Researcher: The target is a bacterial 4-vinyl reductase 4VR domain-containing protein, possibly just one domain of it: MISCTEFIPVYSELFIFLEQQGGKTAVIRFWEHLSDSFLTNLRDLVARKGLAGCYEYWSHTLSDEAADFKMSLDEDSHVFTIEMRRCPSKGRLLEEKSSKIYPDYCLHCDILYRRVLEPLGYEYHIDLSNSGDARCKLVVSEISIKSKAMYNQQE
The starting binder is a nanobody: QVQLQESGGGVVGPGGSLRLACAFSGRTGNILQVAWFRQTPGEERDFVAAIRYYTGRTSYGDFVEGRFTITRDNAKNTVNLQMNFLKPEDTADYYCAALVFRRGVPAQIYWGQGTQVTVSS

In silico complex, binder last:
Amino acid sequence: MISCTEFIPVYSELFIFLEQQGGKTAVIRFWEHLSDSFLTNLRDLVARKGLAGCYEYWSHTLSDEAADFKMSLDEDSHVFTIEMRRCPSKGRLLEEKSSKIYPDYCLHCDILYRRVLEPLGYEYHIDLSNSGDARCKLVVSEISIKSKAMYNQQE
Amino acid sequence: QVQLQESGGGVVGPGGSLRLACAFSGRTGNILQVAWFRQTPGEERDFVAAIRYYTGRTSYGDFVEGRFTITRDNAKNTVNLQMNFLKPEDTADYYCAALVFRRGVPAQIYWGQGTQVTVSS
């Protein structure tokens, strides 16, 4: 059986191959397909439980991958945060040394989760500025209909 | 796409009560949140109340001071605003709005046409 860590280099090679075949558009379409077909559990948890669904989803997946992370849910501000200190995916690619790393590899985490969360009425932000060190930070907050309506008035 | 229609506005004396309803038609299965706003001529809309469809959690504007209650009626496919102890400063056009799920794109707000509430002495 091939482990998850052995599939990570293959995942990066697939992005490289897709770009060669059909440009960045082909890569983005693949990530959108994965979001729609692979992340149904995240979608279902968040639809039922809101931000607590995010906490439940990532508690299971990140703990199973032995990731180095801090995760919080602030019920007063309605903000969920993950501070990823060692991403098991990008970290594995950086350790691989043979290193065909797709240049925008970490961008799939923006597209995959944004595509699930924004339709459900959440803002999703991921800071990839430290992705070269296998670090990132994601923030999910509930869109309040109040805040969204008031923002539109100022425009 | 969803369509919203307000009803229940009218004229009432100070201290009176009114019950507004926002009726939904069209594609109603994707509503995430519903809110009431109010507006007087020449001013920006003020937030009155909101309800989250799946969790039932509610929130209110500060000026409500416990006088209004937002509820969801699944049987009638409406969201209601019970307004008690009305004051002249509550006089405004009242609008409902829905934040709606859209597959593959960010959720979007849809607005009703409004219903007038007048509180006169």
What does the site look like?

Modeller: It centers on the target's I145, with K146, K148 and A149 alongside, P119, L120 and G121 on a nearby stretch, and the acidic E142 close by. In the nanobody, L32, Q33 and A35 come from CDR1, R52 and R57 from CDR2, and L99, F101 and I109 from CDR3. Numbering simply counts along each chain. Nobody has measured binding here; structures and outcomes alike come from a structure prediction model.

Researcher: Take L99V+A98G in CDR3. L99 packs against the target's I145 and K148, while A98 only grazes I145. What happens?

Modeller: The variant ranks level with the template, which stays unchanged. V99 keeps I145 but gives up K148, G98 still grazes I145, and L32 picks up the target's G121. Probably a slightly smaller greasy side chain still fills this spot.

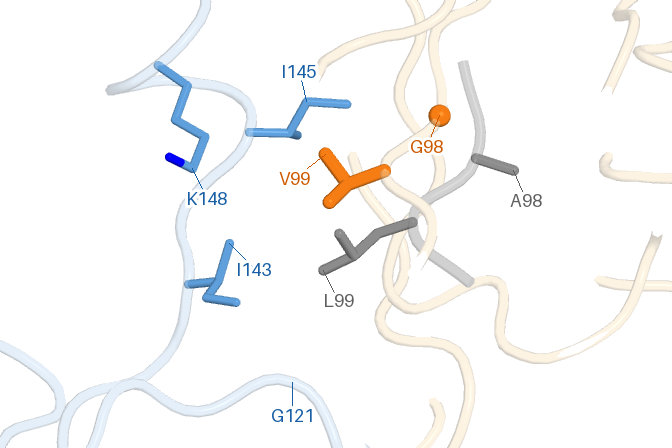
L99V+A98G near the target's I145 and K148, with the old side chains gray, the new ones orange and the target's residues blue. Each close-up shows one of several predicted models, with close polar atoms joined by dashes; the text follows the consensus of the predictions, so the two can differ.

Researcher: And Y54F+I109V? Y54, in CDR2, lightly touches the target's A47. I109, late in CDR3, packs on I145, K148 and A149.

Modeller: By the model, this variant is neither more nor less likely to bind, so the template stands. F54 touches A47 as lightly as before, and V109 holds K148 and A149 but not I145. Both edits are small and keep the surface largely nonpolar, which may be why little changes.

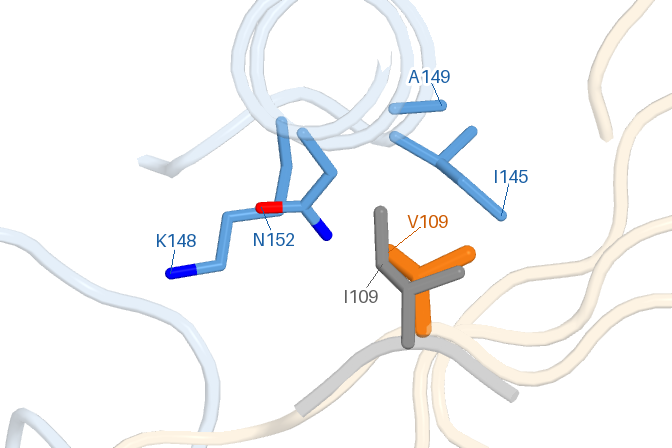
I109V beside the target's I145, K148 and A149.

Researcher: Next, A35I+A107G. A35 sits in CDR1 against the target's I145, and A107 in CDR3 just reaches K148.

Modeller: This one is strongly disfavored by the calculation, and the template is kept. The model can't place the variant with confidence, so there are no new contacts to read. Isoleucine may be too large where alanine fits closely, but A107G could share the blame.

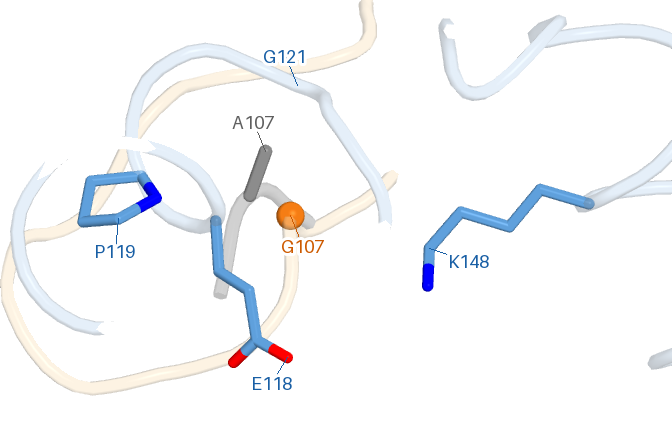
A107G near the target's E118, P119 and K148, with the variant laid onto the earlier design's pose.

Researcher: What about L99I+I109Y? L99 covers the target's I145 and K148; I109 covers those two and A149.

Modeller: Predicted affinity falls, and the template remains. The binder shifts: I99 only brushes I145, and Y109 lands on the target's Y151. Q33 loses its hydrogen bonds to the backbone of I143 and I145, and A35 loses I145. A new salt bridge from the binder's D46 to K148 doesn't make up for this. The larger tyrosine may be what displaces the binder, though this pair can't settle it.

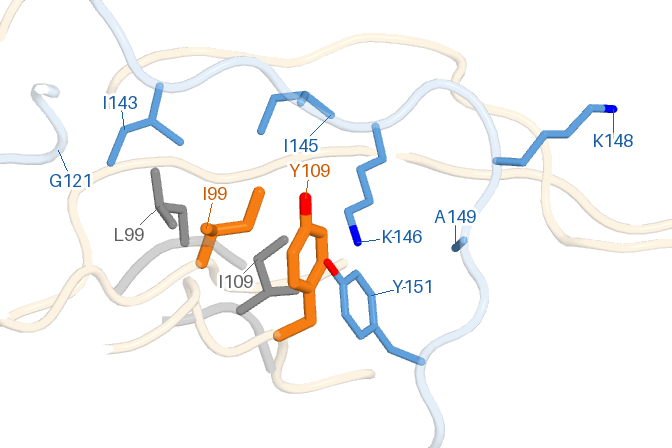
L99I+I109Y around the target's I145, K148, A149 and Y151.

Researcher: Now Q33I+I109D. The side chain of Q33 hydrogen-bonds to the backbone of the target's I143 and I145 and also packs on I145. I109 has its usual greasy contacts with I145, K148 and A149.

Modeller: The variant ranks far lower, so neither edit is carried forward. No reliable pose emerges. Isoleucine's side chain can't hydrogen-bond, and aspartate puts a charge where a greasy residue was packing; either could hurt.

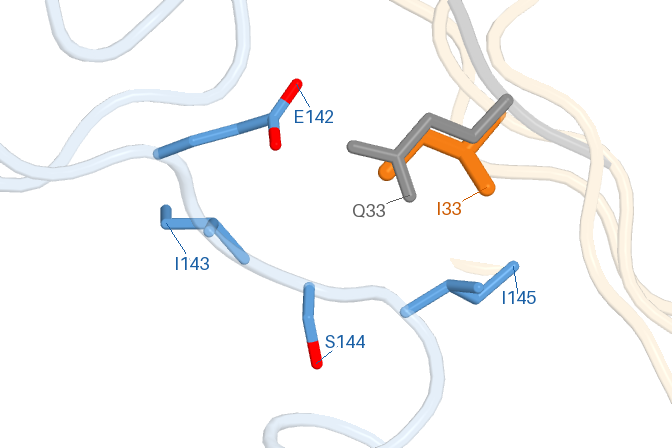
Q33I near the target's I143, S144 and I145, with the variant laid onto the earlier design's pose.

Researcher: Try Q33W+L99D, then. That replaces the same Q33 hydrogen bonds, plus the packing of L99 on the target's I145 and K148.

Modeller: It is less likely to bind, by the model, and the template holds. W33 still packs on I145 but without the hydrogen bonds, while D99 forms a salt bridge with the target's K148. The pose shifts, costing A35 its contact with I145, F37 its contact with K146 and I109 its contact with A149. The new salt bridge seems not to repay those losses.

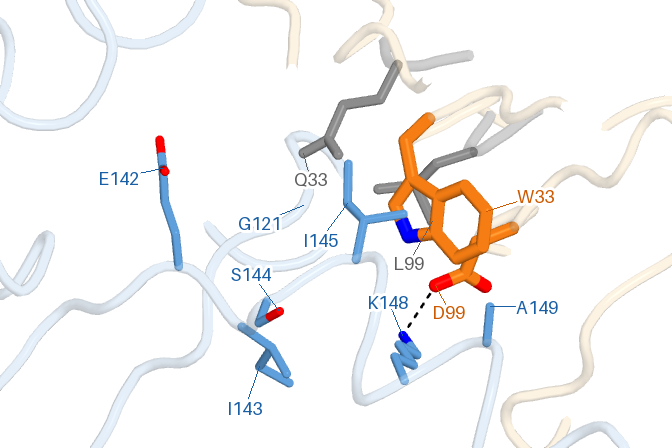
Q33W+L99D near the target's I143, I145 and K148.

Researcher: L99K by itself? The leucine it replaces lies on the target's I145 and K148.

Modeller: Predicted affinity falls steeply, and the template is unchanged. The model finds no pose it trusts. With one edit there is no second suspect: a positive lysine is probably unwelcome so near the target's own K148.

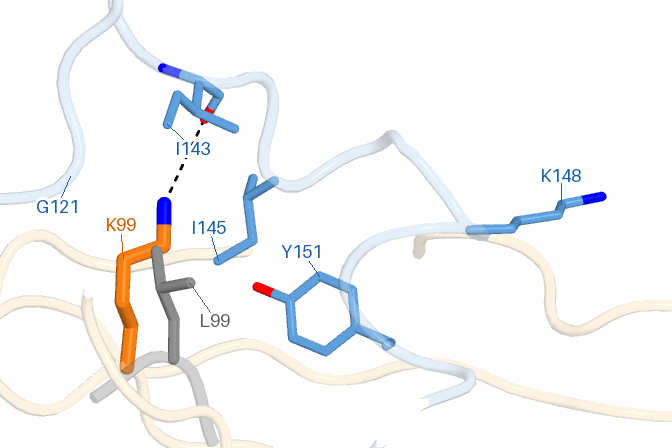
L99K near the target's I145 and K148.

Researcher: I109Y also deserves a look alone. I109 still packs on the target's I145, K148 and A149.

Modeller: Alone, it is disfavored by the calculation, and I109 stays in the template. Y109 touches K148, A149 and N152 but loses I145. The pose shifts, and Q33 again loses both backbone hydrogen bonds. The bulky ring probably fits poorly here. That makes it a likely contributor to the drop seen with L99I, without clearing L99I.

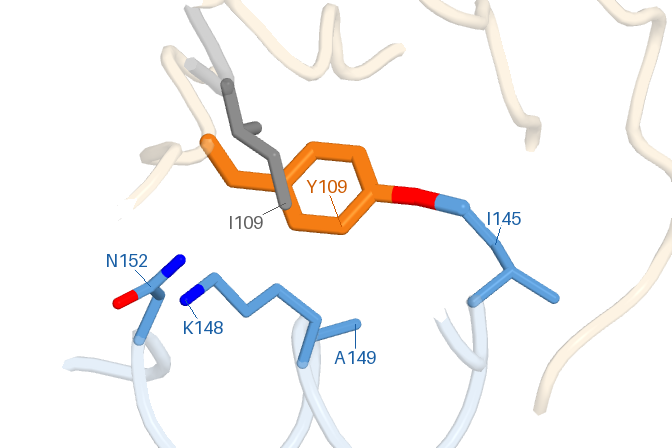
I109Y near the target's K148, A149 and N152.

Researcher: Next is Q33E+F101Y. Q33 makes the two backbone hydrogen bonds and packs on the target's I145; F101, in CDR3, packs on P119 and L120.

Modeller: The variant ranks higher and becomes the new template, carrying both edits. E33 keeps the hydrogen bond to the backbone of I145 but not the one to I143, and Y101 holds P119 and L120. Elsewhere, R52 gains hydrogen bonds to the backbone of the target's G121 and I143, and F37 gains I145. Those extra contacts may explain the gain, but credit can't be divided between the edits.

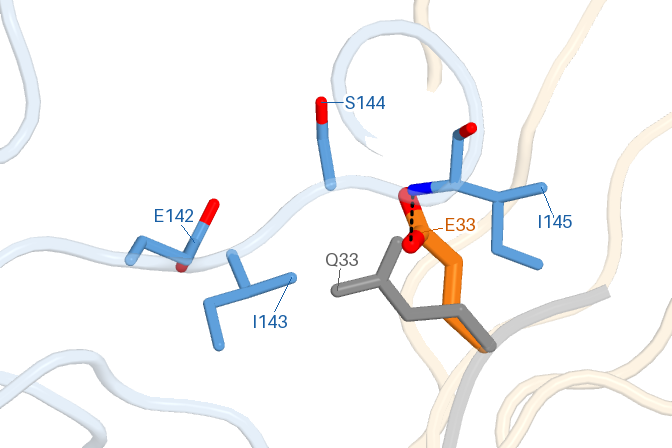
Q33E near the target's I143, S144 and I145.

Researcher: From that template, R52H+Y54F. R52 now has a salt bridge with the target's E142 plus hydrogen bonds to the backbone of G121 and I143. Y54 packs on A47.

Modeller: Predicted affinity drops, so R52 and Y54 stay. H52 merely grazes L120, Y122 and E142, and F54 moves from A47 to L120. Histidine is shorter than arginine and often uncharged, so losing the salt bridge is the likeliest cost, though Y54F may contribute.

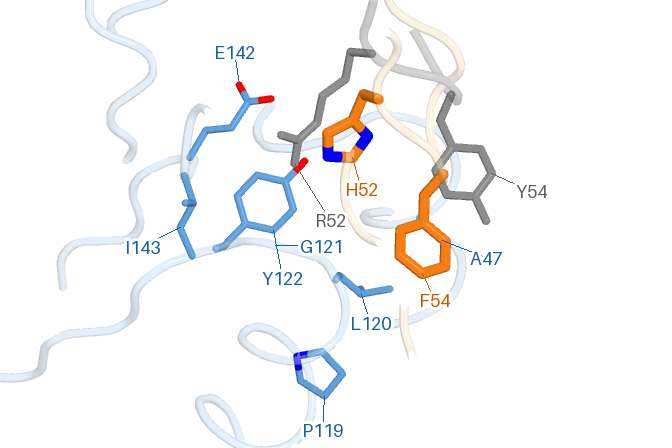
R52H+Y54F near the target's A47, L120 and E142.

Researcher: How about E33D, which keeps the charge? E33 hydrogen-bonds to the backbone of the target's I145 and packs on its side chain.

Modeller: It ranks lower, and E33 is retained. D33 still packs on I145 but loses the hydrogen bond; F37 also loses I145, and R52 its bond to G121. Since this is a single edit, the shorter side chain is the probable cause: charge alone isn't enough.

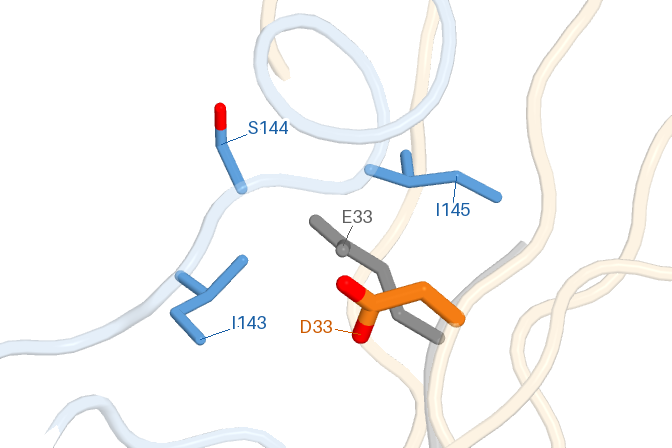
E33D near the target's I143, S144 and I145.

Researcher: And E33F+Y54V? That removes the same E33 hydrogen bond and the packing of Y54 on the target's A47.

Modeller: By the model, this variant is less likely to bind, and the template stays put. F33 packs on I145 with no hydrogen bond, and V54 has no steady contact with the target. Losing a polar bond at one position and an aromatic ring at the other may both matter.

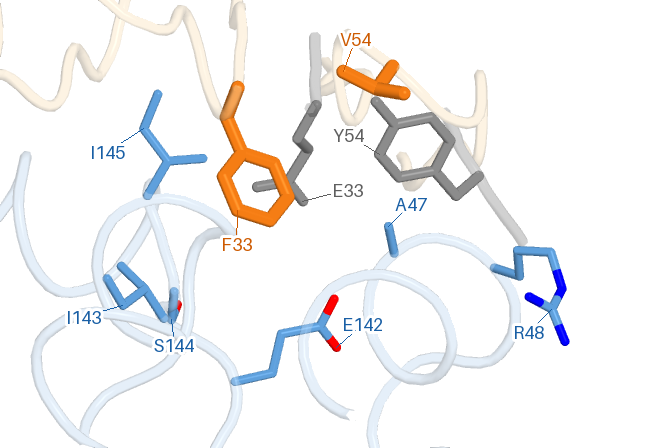
E33F+Y54V near the target's A47 and I145.

Researcher: Consider R52L+R57Y. Both arginines form salt bridges with the target's E142; R52 also bonds to the backbone of G121 and I143, and R57 packs on H78.

Modeller: The calculation disfavors it heavily, so both arginines remain. The pose can't be trusted, leaving no contacts to compare. The pair strips away both positive charges facing E142, which is a plausible reason.

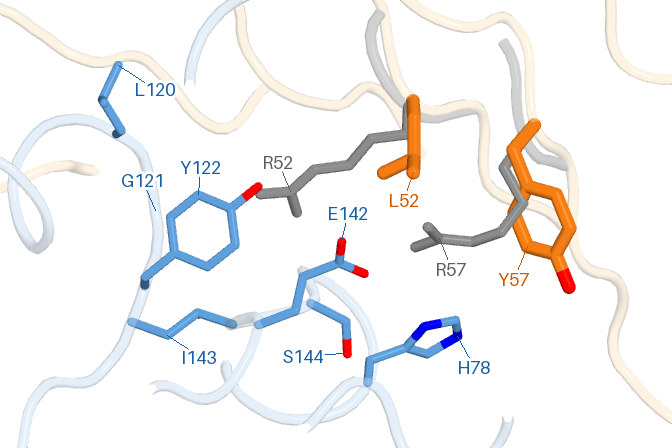
R52L+R57Y near the target's H78, G121 and E142, with the variant laid onto the earlier design's pose.

Researcher: V105R sits in CDR3, where V105 only skims the target's E118 and P119. What does arginine do?

Modeller: It is favored by the calculation and joins the template. Yet R105 has no steady contact with the target. Elsewhere L32 gains G121, Y54 gains L120 and L99 gains I143, while F37 loses I145, R57 loses H78 and Y101 loses L120. The contacts don't clearly explain this gain.

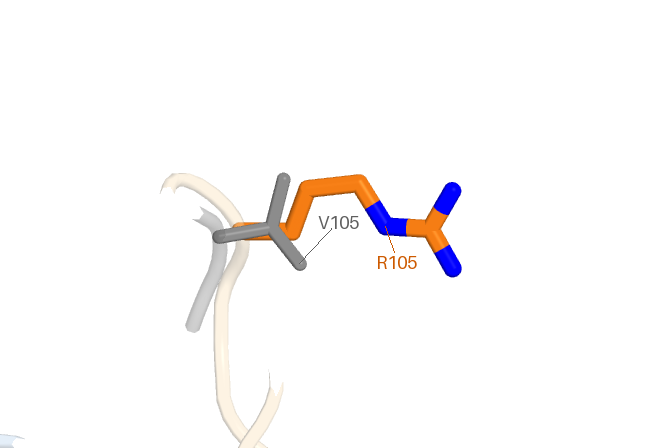
V105R, with the old binder laid onto the new pose; no target residue is close enough to be drawn.

Researcher: Then L32M+Y54Q. L32 packs on the target's L120 and G121, and Y54 on A47 and L120.

Modeller: The variant ranks much lower, and the template is unaltered. M32 keeps only G121, and Q54 just skims A47. Swapping an aromatic ring for a polar side chain at 54 probably weakens the packing, but the share due to L32M is unknown.

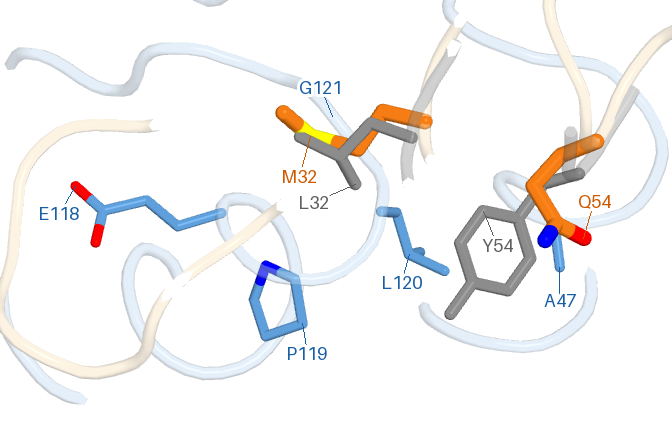
L32M+Y54Q near the target's A47, L120 and G121.

Researcher: R57L+A98R? R57 has its salt bridge with the target's E142, and A98 barely meets I145.

Modeller: Predicted affinity falls sharply; neither edit is kept. L57 has no steady contact, R98 only brushes I145, and the pose shifts. The binder's R103 also moves away from the like-charged R115 of the target, without rescuing the variant. Losing the charge pair with E142 is a likely part of the cost, though the bulk of R98 may add to it.

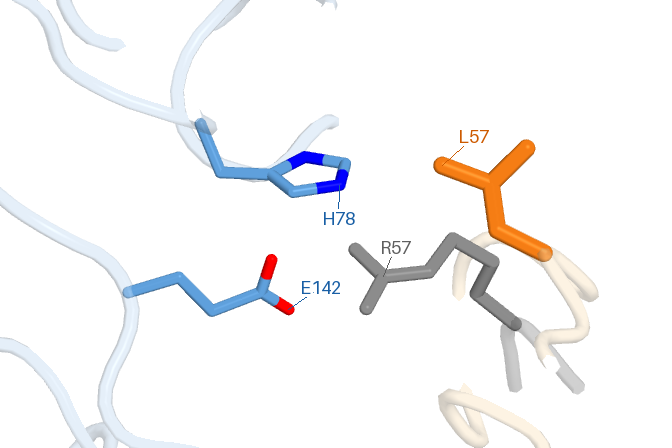
R57L near the target's H78 and E142.

Researcher: What if A50R adds another arginine, together with I109Y? A50, in CDR2, only grazes the target's I145, and I109 packs on I145, K148 and A149.

Modeller: That is far less likely to bind, by the model, and the template persists. R50 does reach E142 with a salt bridge, but the binder settles in a different pose and Y109 scarcely touches A149 and Q153. Tyrosine at 109 probably hurts again, and R50 may be redundant where two arginines already serve E142.

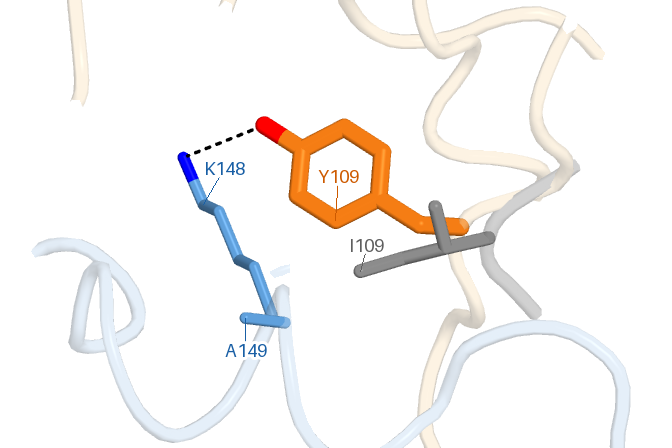
I109Y near the target's K148 and A149, with the old binder laid onto the new pose.

Researcher: L32I+V34L, both in CDR1: L32 packs on the target's L120 and G121, while V34 has no steady contact. How does it fare?

Modeller: It ranks higher and replaces the template, with both edits included. I32 keeps G121 but not L120, and L34 still has no steady contact. F37 regains I145 and E44 reaches Q153, while W111 loses A149. The regained greasy contact may help, but the two edits can't be separated.

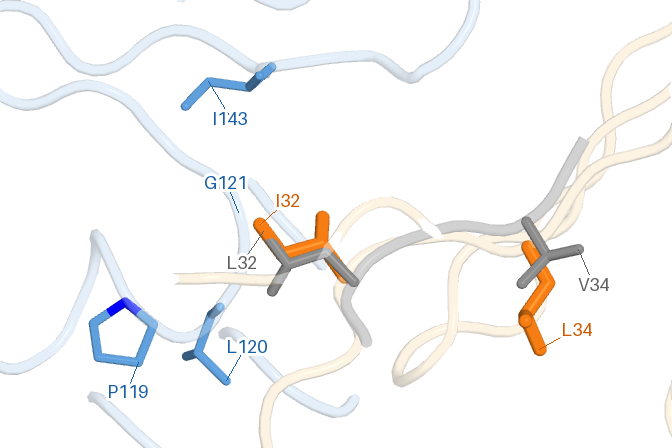
L32I+V34L near the target's L120 and G121.

Researcher: So which design is the overall best?

Modeller: This latest one, with L32I+Q33E+V34L+F101Y+V105R. Its predicted affinity is far above the starting design's, and its modelled interface is confident.
Final design: QVQLQESGGGVVGPGGSLRLACAFSGRTGNIIELAWFRQTPGEERDFVAAIRYYTGRTSYGDFVEGRFTITRDNAKNTVNLQMNFLKPEDTADYYCAALVYRRGRPAQIYWGQGTQVTVSS

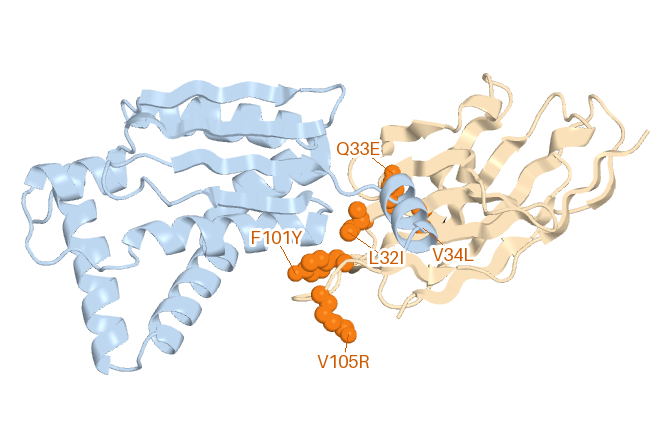
The whole final complex, target pale blue and binder pale orange, with the side chains that differ from the start as orange spheres.

Researcher: What, then, does this target want from a binder?

Modeller: The predictions favor a side chain at 33 that is long enough to hydrogen-bond to the backbone of the target's I145. Glutamate serves, aspartate falls short, and the greasy replacements all rank lower, though each came with a second edit. Arginines at 52 and 57 suit the acidic E142, and every variant that removes either one loses ground, again always in pairs.

Around I145 and K148, positions 99 and 109 want medium-sized greasy side chains. Valine looks tolerable at both; avoid lysine at 99 and tyrosine at 109, each disfavored on its own. Aspartate fares poorly at either position, but only in paired edits. Keep 35 small, with the caution that A35I was paired too.

At 54 an aromatic ring looks safer than valine or glutamine, and at 101 tyrosine packs well on P119. At 32, isoleucine belongs to a favored pair and methionine to a disfavored one, so that preference is tentative. R105 is worth keeping on the prediction alone, since its contacts don't say why it helps.